Side-chain substitutions in a nanobody against a halobacterial output domain

A surface that mixes nonpolar and charged side chains poses a chemical problem: a binder must cover the greasy parts without stranding polar groups away from water. The site considered here, made of helices and a connecting loop, belongs to a halobacterial output domain-containing protein from an unclassified Halorubrum. All structures and effects on binding described here are computed, not measured.

Target sequence: MTGSPDASERYDWDEVSPSVAVIETVASIDERSVTALPPLSRSVDPDALDELVRSGATTTAPTTAIDRIVVSFRYARYEVVVTGSGTVTVDEARA

Starting nanobody sequence: EVQLVESGGGLVQAGGSLRLSCVASGISSYLYFMAWYRQPPGNERDWVATIFFGEKEYADSVKGRFTVSRDNAKNTLYLQMNSLEPEDTATYYCWDFLRAIWGQGTLVTVSS

Predicted structure:
Amino acid sequence: MTGSPDASERYDWDEVSPSVAVIETVASIDERSVTALPPLSRSVDPDALDELVRSGATTTAPTTAIDRIVVSFRYARYEVVVTGSGTVTVDEARA
Amino acid sequence: EVQLVESGGGLVQAGGSLRLSCVASGISSYLYFMAWYRQPPGNERDWVATIFFGEKEYADSVKGRFTVSRDNAKNTLYLQMNSLEPEDTATYYCWDFLRAIWGQGTLVTVSS
């Protein structure tokens, strides 16, 4: 059961929050509208996710520290990975 | 704890205007995914408007009269209501889709 993620998108964390990016990426492969998806808060604290992923964006900290941040969690039937570098990947769970 | 507080409701004559506010507290990111709903007296809660990032959608009954907007610096969601009709009488609520929370509501009464 290996292969490419079902969706993979790149975002600029200065322009969009990670929590919104997760919703948008999941919606790109889910037949339901964004308003029909479960609340993200049932899977991850949206404010904590946003703070963690964006925490180095406005500092002089080395970019390698930000690039190493990886957050993964289940959201509905999906496995979601968010990176500090701007990547959101989404896979459906498979039998 | 995250809270949403609506304000700006009141009594207004038909044809008038009101602007409702929904102020969020206890959040560290902006109100990107929000909606307005309303509950007419004795009825179910009805969808009014949704804002998702920059995209806005409206119920047919309010299209052209109501505008949803957001001020990120103030953590505030607005509903501008123009050309109000008696049928717009309801308690108006804001809803946060990311966090699954409702505001407490603000009453709008439109008299003929």

Residues are numbered sequentially along each chain, not by an antibody scheme. All substitutions are in the nanobody, and each trial is made from and compared with the best design so far, initially the starting sequence.

Trial 1 combines S28T and F33Y in CDR1. The nanobody's S28 hydrogen-bonds to target D47 and E51, and its F33 rests against target V34 and T35. The pair is predicted to diminish binding greatly. No reliable pose emerges. A tyrosine hydroxyl may be costly to bury beside a valine, but the threonine could also contribute.

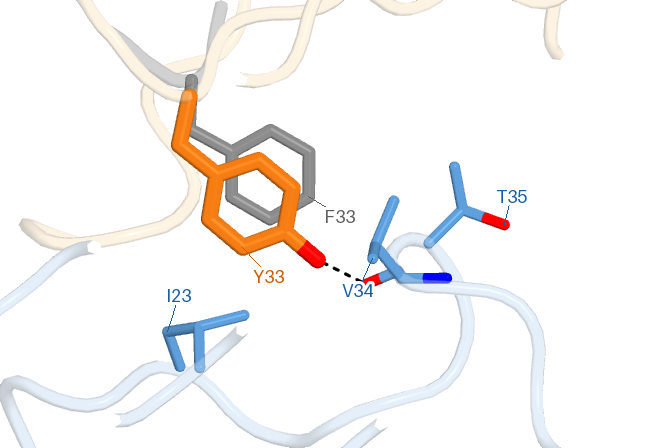
F33Y near target I23, V34 and T35, with the old side chain in gray, the new one in orange and target residues in blue. Here and below, any dashes link polar atoms that lie close in one sampled model; only those that persist from model to model count as bonds in the text.

Trial 2 pairs S28T with F33L, again replacing the serine at target D47 and E51 and the ring at target V34 and T35. Predicted binding diminishes, and the complex cannot be placed with confidence. The loss is smaller than in trial 1, which suggests that a purely nonpolar leucine is less disruptive here than tyrosine.

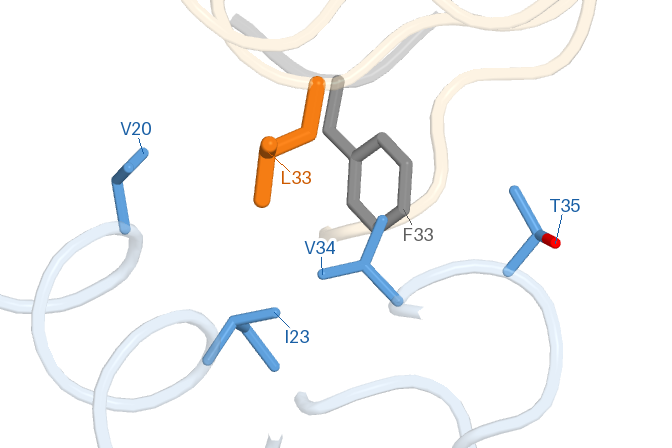
F33L beside target V20, I23, V34 and T35.

Trial 3 makes F33I, at the contact with target V34 and T35, and A100E, where a CDR3 alanine touches target P39. A large drop in binding is predicted. The pose is uncertain, so neither new side chain can be assessed. Branched isoleucine may be a poor stand-in for a flat ring, but its effect is not separable from that of the glutamate.

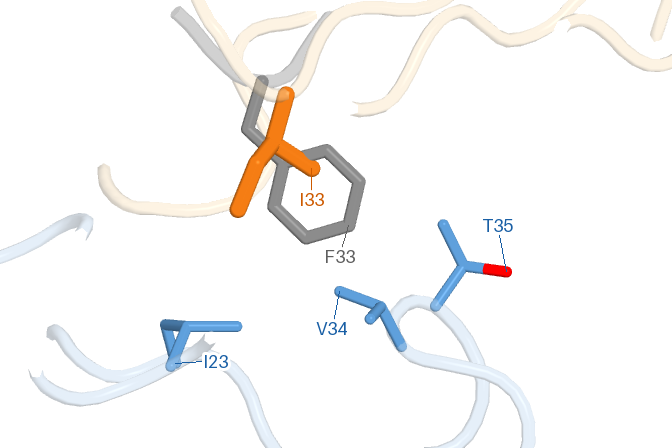
F33I with target I23, V34 and T35.

Trial 4 joins S28T, at the hydrogen bonds to target D47 and E51, with F97W, at a CDR3 ring lying against target T35. These substitutions are predicted to diminish binding. T28 keeps no steady contact, and W97 only grazes target V34, T35, L37, P39 and L40. The nanobody's F33 shifts toward target V20 and I23, and its S29 loses a hydrogen bond to target D50. The bulky indole may unsettle the interface without seating firmly itself.

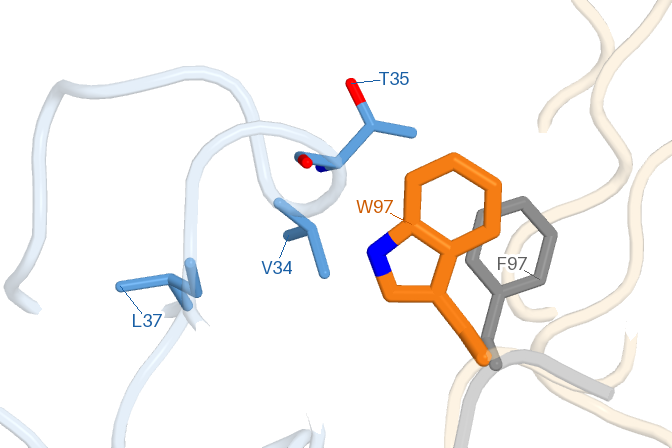
F97W near target V34, T35 and L37.

Trial 5 introduces R99P and A100S in CDR3. R99 forms a salt bridge with target D47 and a backbone hydrogen bond to target S41, while A100 touches target P39. Binding is predicted to diminish sharply, with no dependable pose. Proline has neither a positive charge nor a backbone NH and restricts the loop's shape, making it the likelier cause.

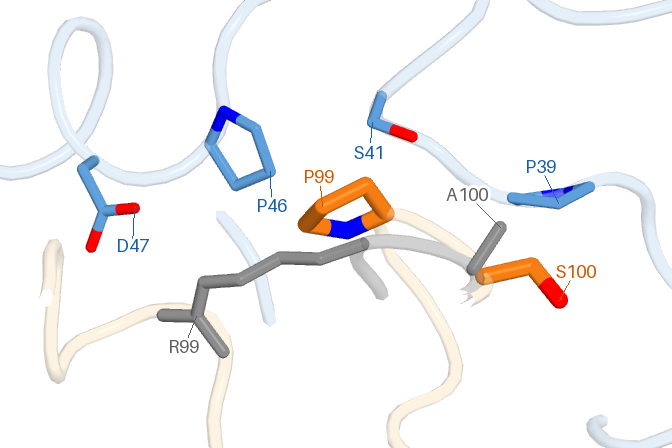
R99P and A100S, with the variant laid onto the earlier design's pose, near target P39, S41, P46 and D47.

Trial 6 tests S29Y and Y32F in CDR1. S29 hydrogen-bonds to target D47 and D50, and Y32 lies against target S17 and V20. The prediction is for greatly diminished binding. No trustworthy complex is obtained. A large ring may not fit where a small serine meets the aspartates, though the hydroxyl lost from position 32 could matter too.

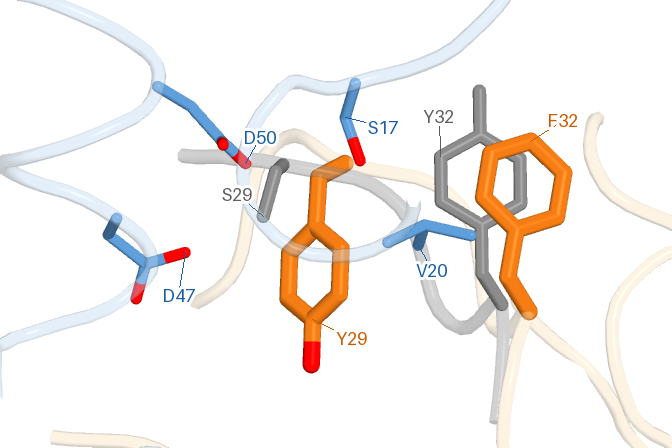
S29Y and Y32F with target S17, V20, D47 and D50.

Trial 7 makes F33N and L98T. F33 covers target V34 and T35, while L98 in CDR3 touches target I23 and hydrogen-bonds through its backbone to target L40 and S41. Together they are predicted to diminish binding severely. The pose is unresolved, plausibly because smaller, polar residues leave the target's nonpolar surface poorly covered.

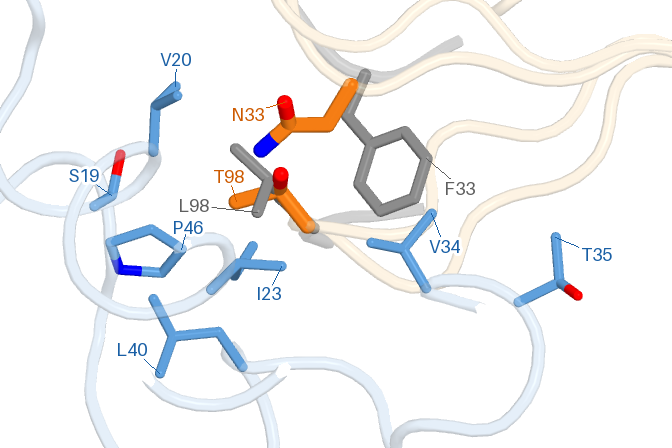
F33N and L98T among target S19, V20, I23, V34, T35, L40 and P46.

Trial 8 replaces aromatic residues with leucine through Y32L and F97L. The original rings touch target S17 and V20 and target T35, respectively. Modelled binding diminishes, and no convincing pose is found. Leucine preserves nonpolar character but not flatness, which may matter at either position.

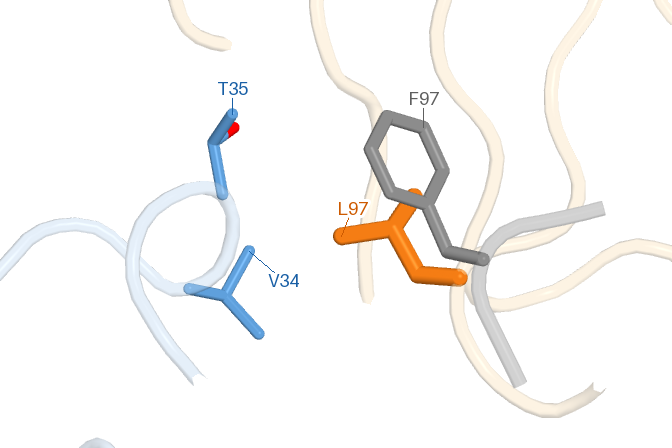
F97L beside target V34 and T35.

Trial 9 combines K56P, at a CDR2 lysine with no steady target contact, and A100D, at the alanine against target P39. The pair is predicted to boost binding and becomes the best design so far. D100 retains the contact with target P39 and adds a salt bridge to target R42. That charge pairing is the most visible explanation, although P56, still off the interface, may help by stiffening its loop. Elsewhere, the nanobody's F33 gains target V20 and I23, while its S28 loses contact with target E51, which therefore seems dispensable.

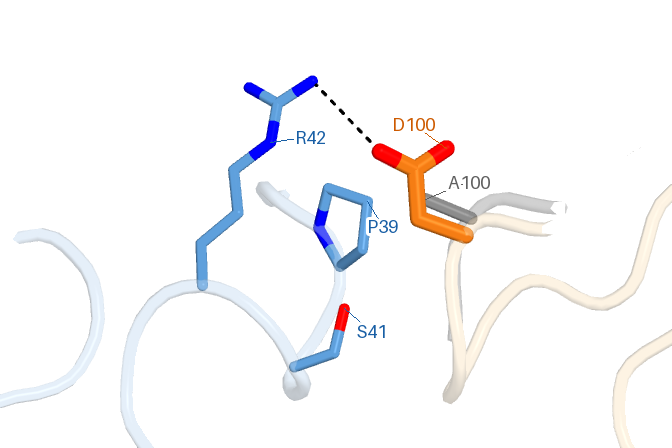
A100D with target P39, S41 and R42.

Trial 10, on this new background, makes F52Y and L98F. F52 in CDR2 now touches target V34 and T35, and L98 touches target I23 and L40 while pairing with the backbone of target S41. These changes are predicted to diminish binding considerably. Y52 keeps only target V34, whereas F98 spreads across target S19, V20, I23, L40 and P46. The nanobody's F97 loses target I23 and L37. The added hydroxyl may be unwelcome, or the adjacent rings at 97 and 98 may compete for room.

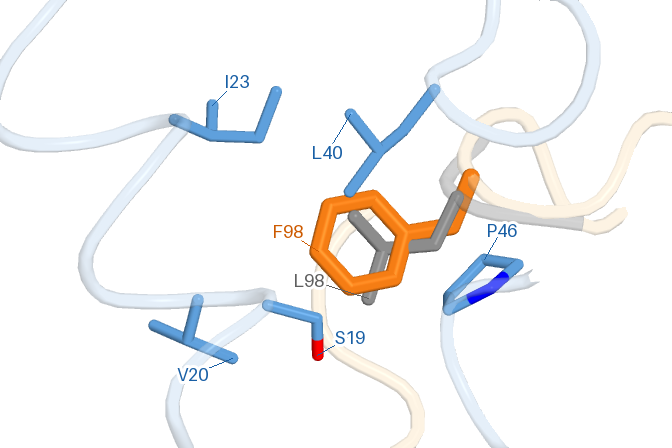
L98F among target S19, V20, I23, L40 and P46.

Trial 11 pairs F33L with G54D. F33 sits against target V20 and I23 in this background, and G54 in CDR2 has no steady contact. Diminished binding is the predicted result. L33 touches target I23 and V34, D54 finds no lasting partner, and the nanobody's F52 and F53 rearrange. Leucine may fill the space less well than a ring, or an added negative charge may be unfavorable near this acidic target.

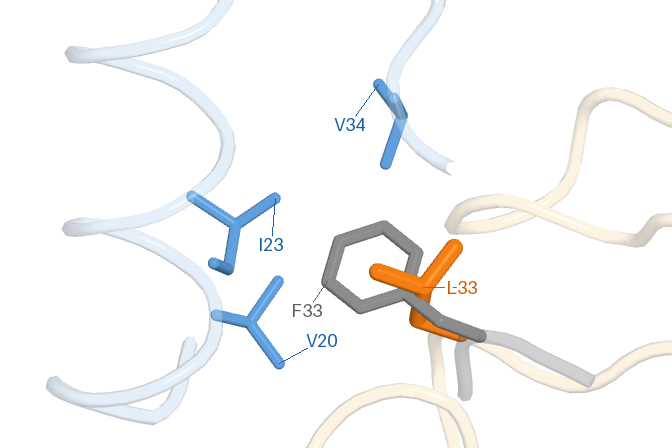
F33L near target V20, I23 and V34.

Trial 12 makes F97H and L98F. Here F97 contacts target I23, V34, L37, P38 and P39, while L98 lies against target I23 and L40. The combination is predicted to boost binding and is carried forward. H97 touches target T35 and hydrogen-bonds to the backbone of target L37. F98 covers target S19, V20, I23, L40 and P46 and pairs with the backbone of target L40 and S41. The histidine seems to suit the loop's exposed backbone while leaving the nonpolar patch to its neighbor. Because L98F also appears in trial 10, its value evidently depends on the accompanying residues.

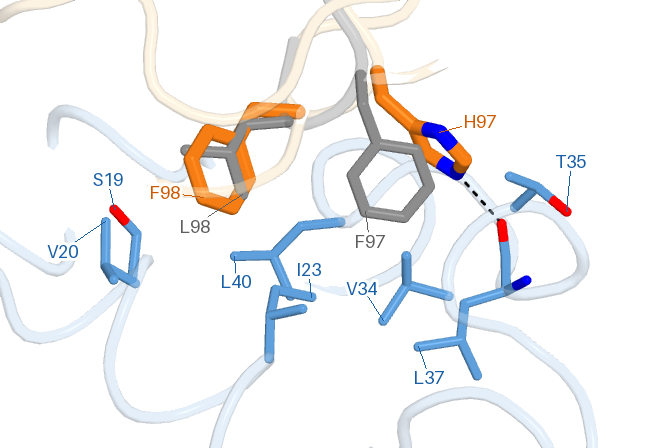
F97H and L98F with target S19, V20, I23, V34, T35, L37 and L40.

Trial 13 introduces Y32R, at the tyrosine against target V20, and F98W, at the ring in the patch around target I23 and L40. Predicted binding falls steeply, and the pose becomes unreliable. Tryptophan may exceed the available space, and arginine brings charge to a nonpolar contact.

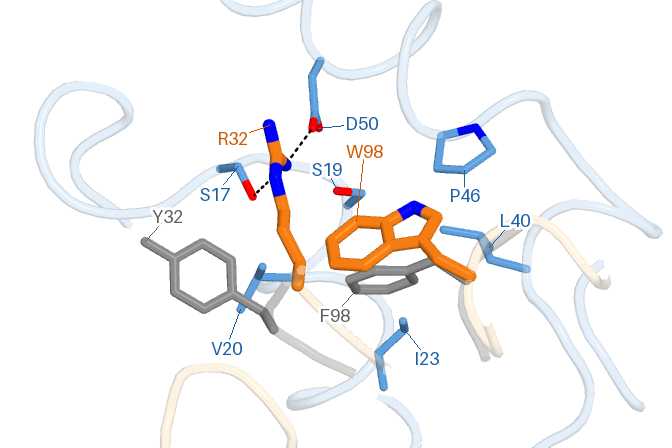
Y32R and F98W near target S17, S19, V20, I23, L40, P46 and D50.

Trial 14 makes F98G and D100S. F98 occupies the patch around target I23 and L40, and D100 touches target P39 and pairs with target R42. Binding is expected to diminish greatly. There is no credible pose, consistent with removing both a large nonpolar contact and a salt bridge.

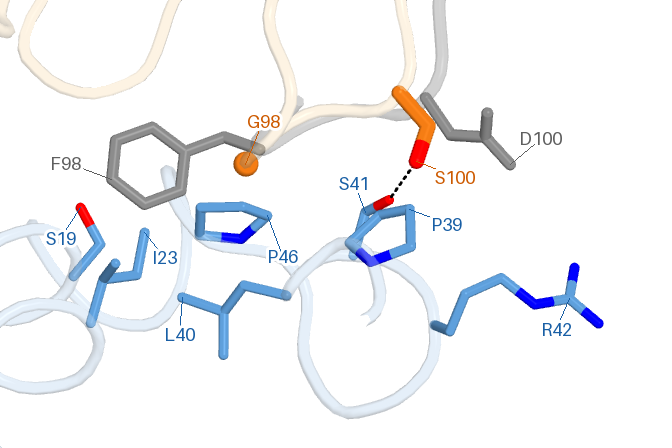
F98G and D100S with target S19, I23, P39, L40, S41, R42 and P46.

Trial 15 changes the same residues, at the nonpolar patch and at target R42, through F98W and D100N. This pair is predicted to diminish binding drastically, leaving the pose undetermined. Asparagine keeps the size of aspartate but lacks its charge. The recurrence of tryptophan from trial 13 also points to a size limit at position 98, though neither trial isolates it.

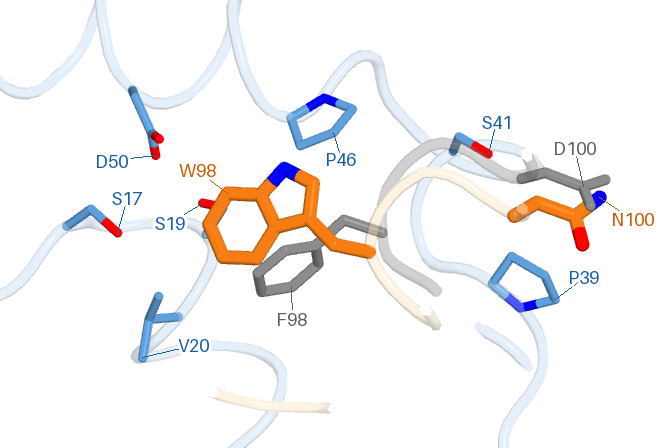
F98W and D100N near target S17, S19, V20, P39, S41, P46 and D50.

Trial 16 combines T50D and H97I. T50 in CDR2 and H97 both touch target T35, and H97 also hydrogen-bonds to the backbone of target L37. A large loss of binding is predicted, without a well-defined complex. An isoleucine side chain cannot make that hydrogen bond, and the new aspartate may place an unpaired charge against target T35.

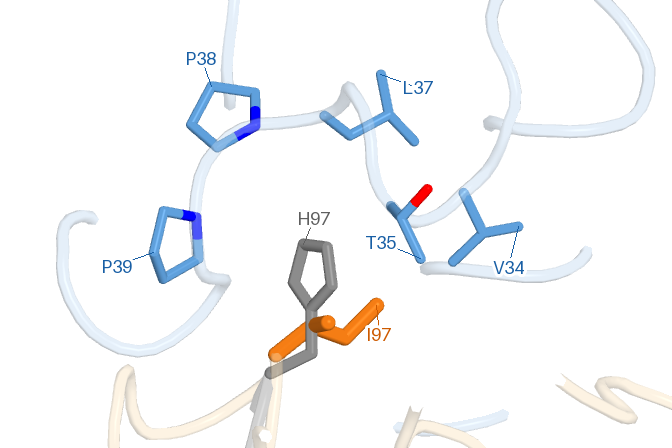
H97I beside target V34, T35, L37, P38 and P39.

Trial 17 makes F53L and F98M. F53 in CDR2 touches target V20, and F98 covers target S19, V20, I23, L40 and P46. The substitutions are predicted to boost binding, and both are kept. L53 retains target V20 and also reaches target E24. M98 covers the same patch as the ring and preserves the backbone pairing with target L40 and S41. Flexible methionine may settle more easily there, but the contacts change too little to explain the gain or assign it to either substitution.

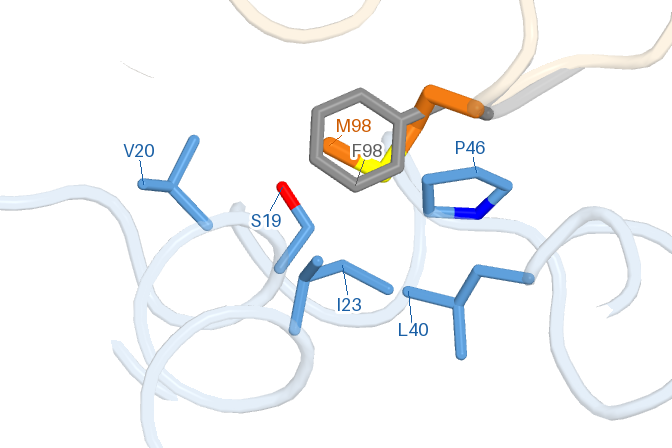
F98M among target S19, V20, I23, L40 and P46.

The design from trial 17 is the best overall. It differs from the start by F53L, K56P, F97H, L98M and A100D, has a confidently modelled interface, and is predicted to bind far better.

Final nanobody sequence: EVQLVESGGGLVQAGGSLRLSCVASGISSYLYFMAWYRQPPGNERDWVATIFLGEPEYADSVKGRFTVSRDNAKNTLYLQMNSLEPEDTATYYCWDHMRDIWGQGTLVTVSS

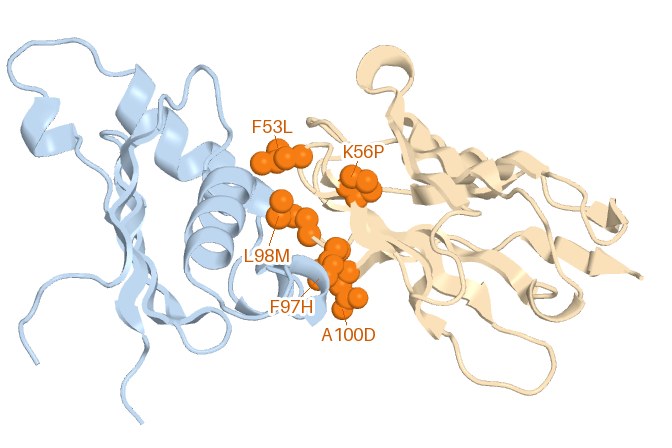
The final complex, with the target in pale blue, the nanobody in pale orange and side chains that differ from the start as orange spheres.

The predictions favor an interface carried by nanobody positions 97 to 100. Position 97 suits a compact polar ring able to hydrogen-bond to the backbone of target L37. Position 98 suits a sizable nonpolar side chain, methionine or phenylalanine, over target V20, I23, L40 and P46, with its backbone paired to target L40 and S41. Arginine at 99 and aspartate at 100 complement target D47 and R42, respectively. Around this core, the favored nanobody keeps Y32, F33 and F52 and places L53 on the surface formed by target V20, I23, E24 and V34, with T50 against target T35.

The predictions disfavor designs that replace F33 or F52, put tryptophan at 97 or 98, shrink 98 to threonine or glycine, introduce proline at 99, or remove the charge from D100. Because every trial changes two residues, these preferences are inferred from combinations rather than established for single substitutions.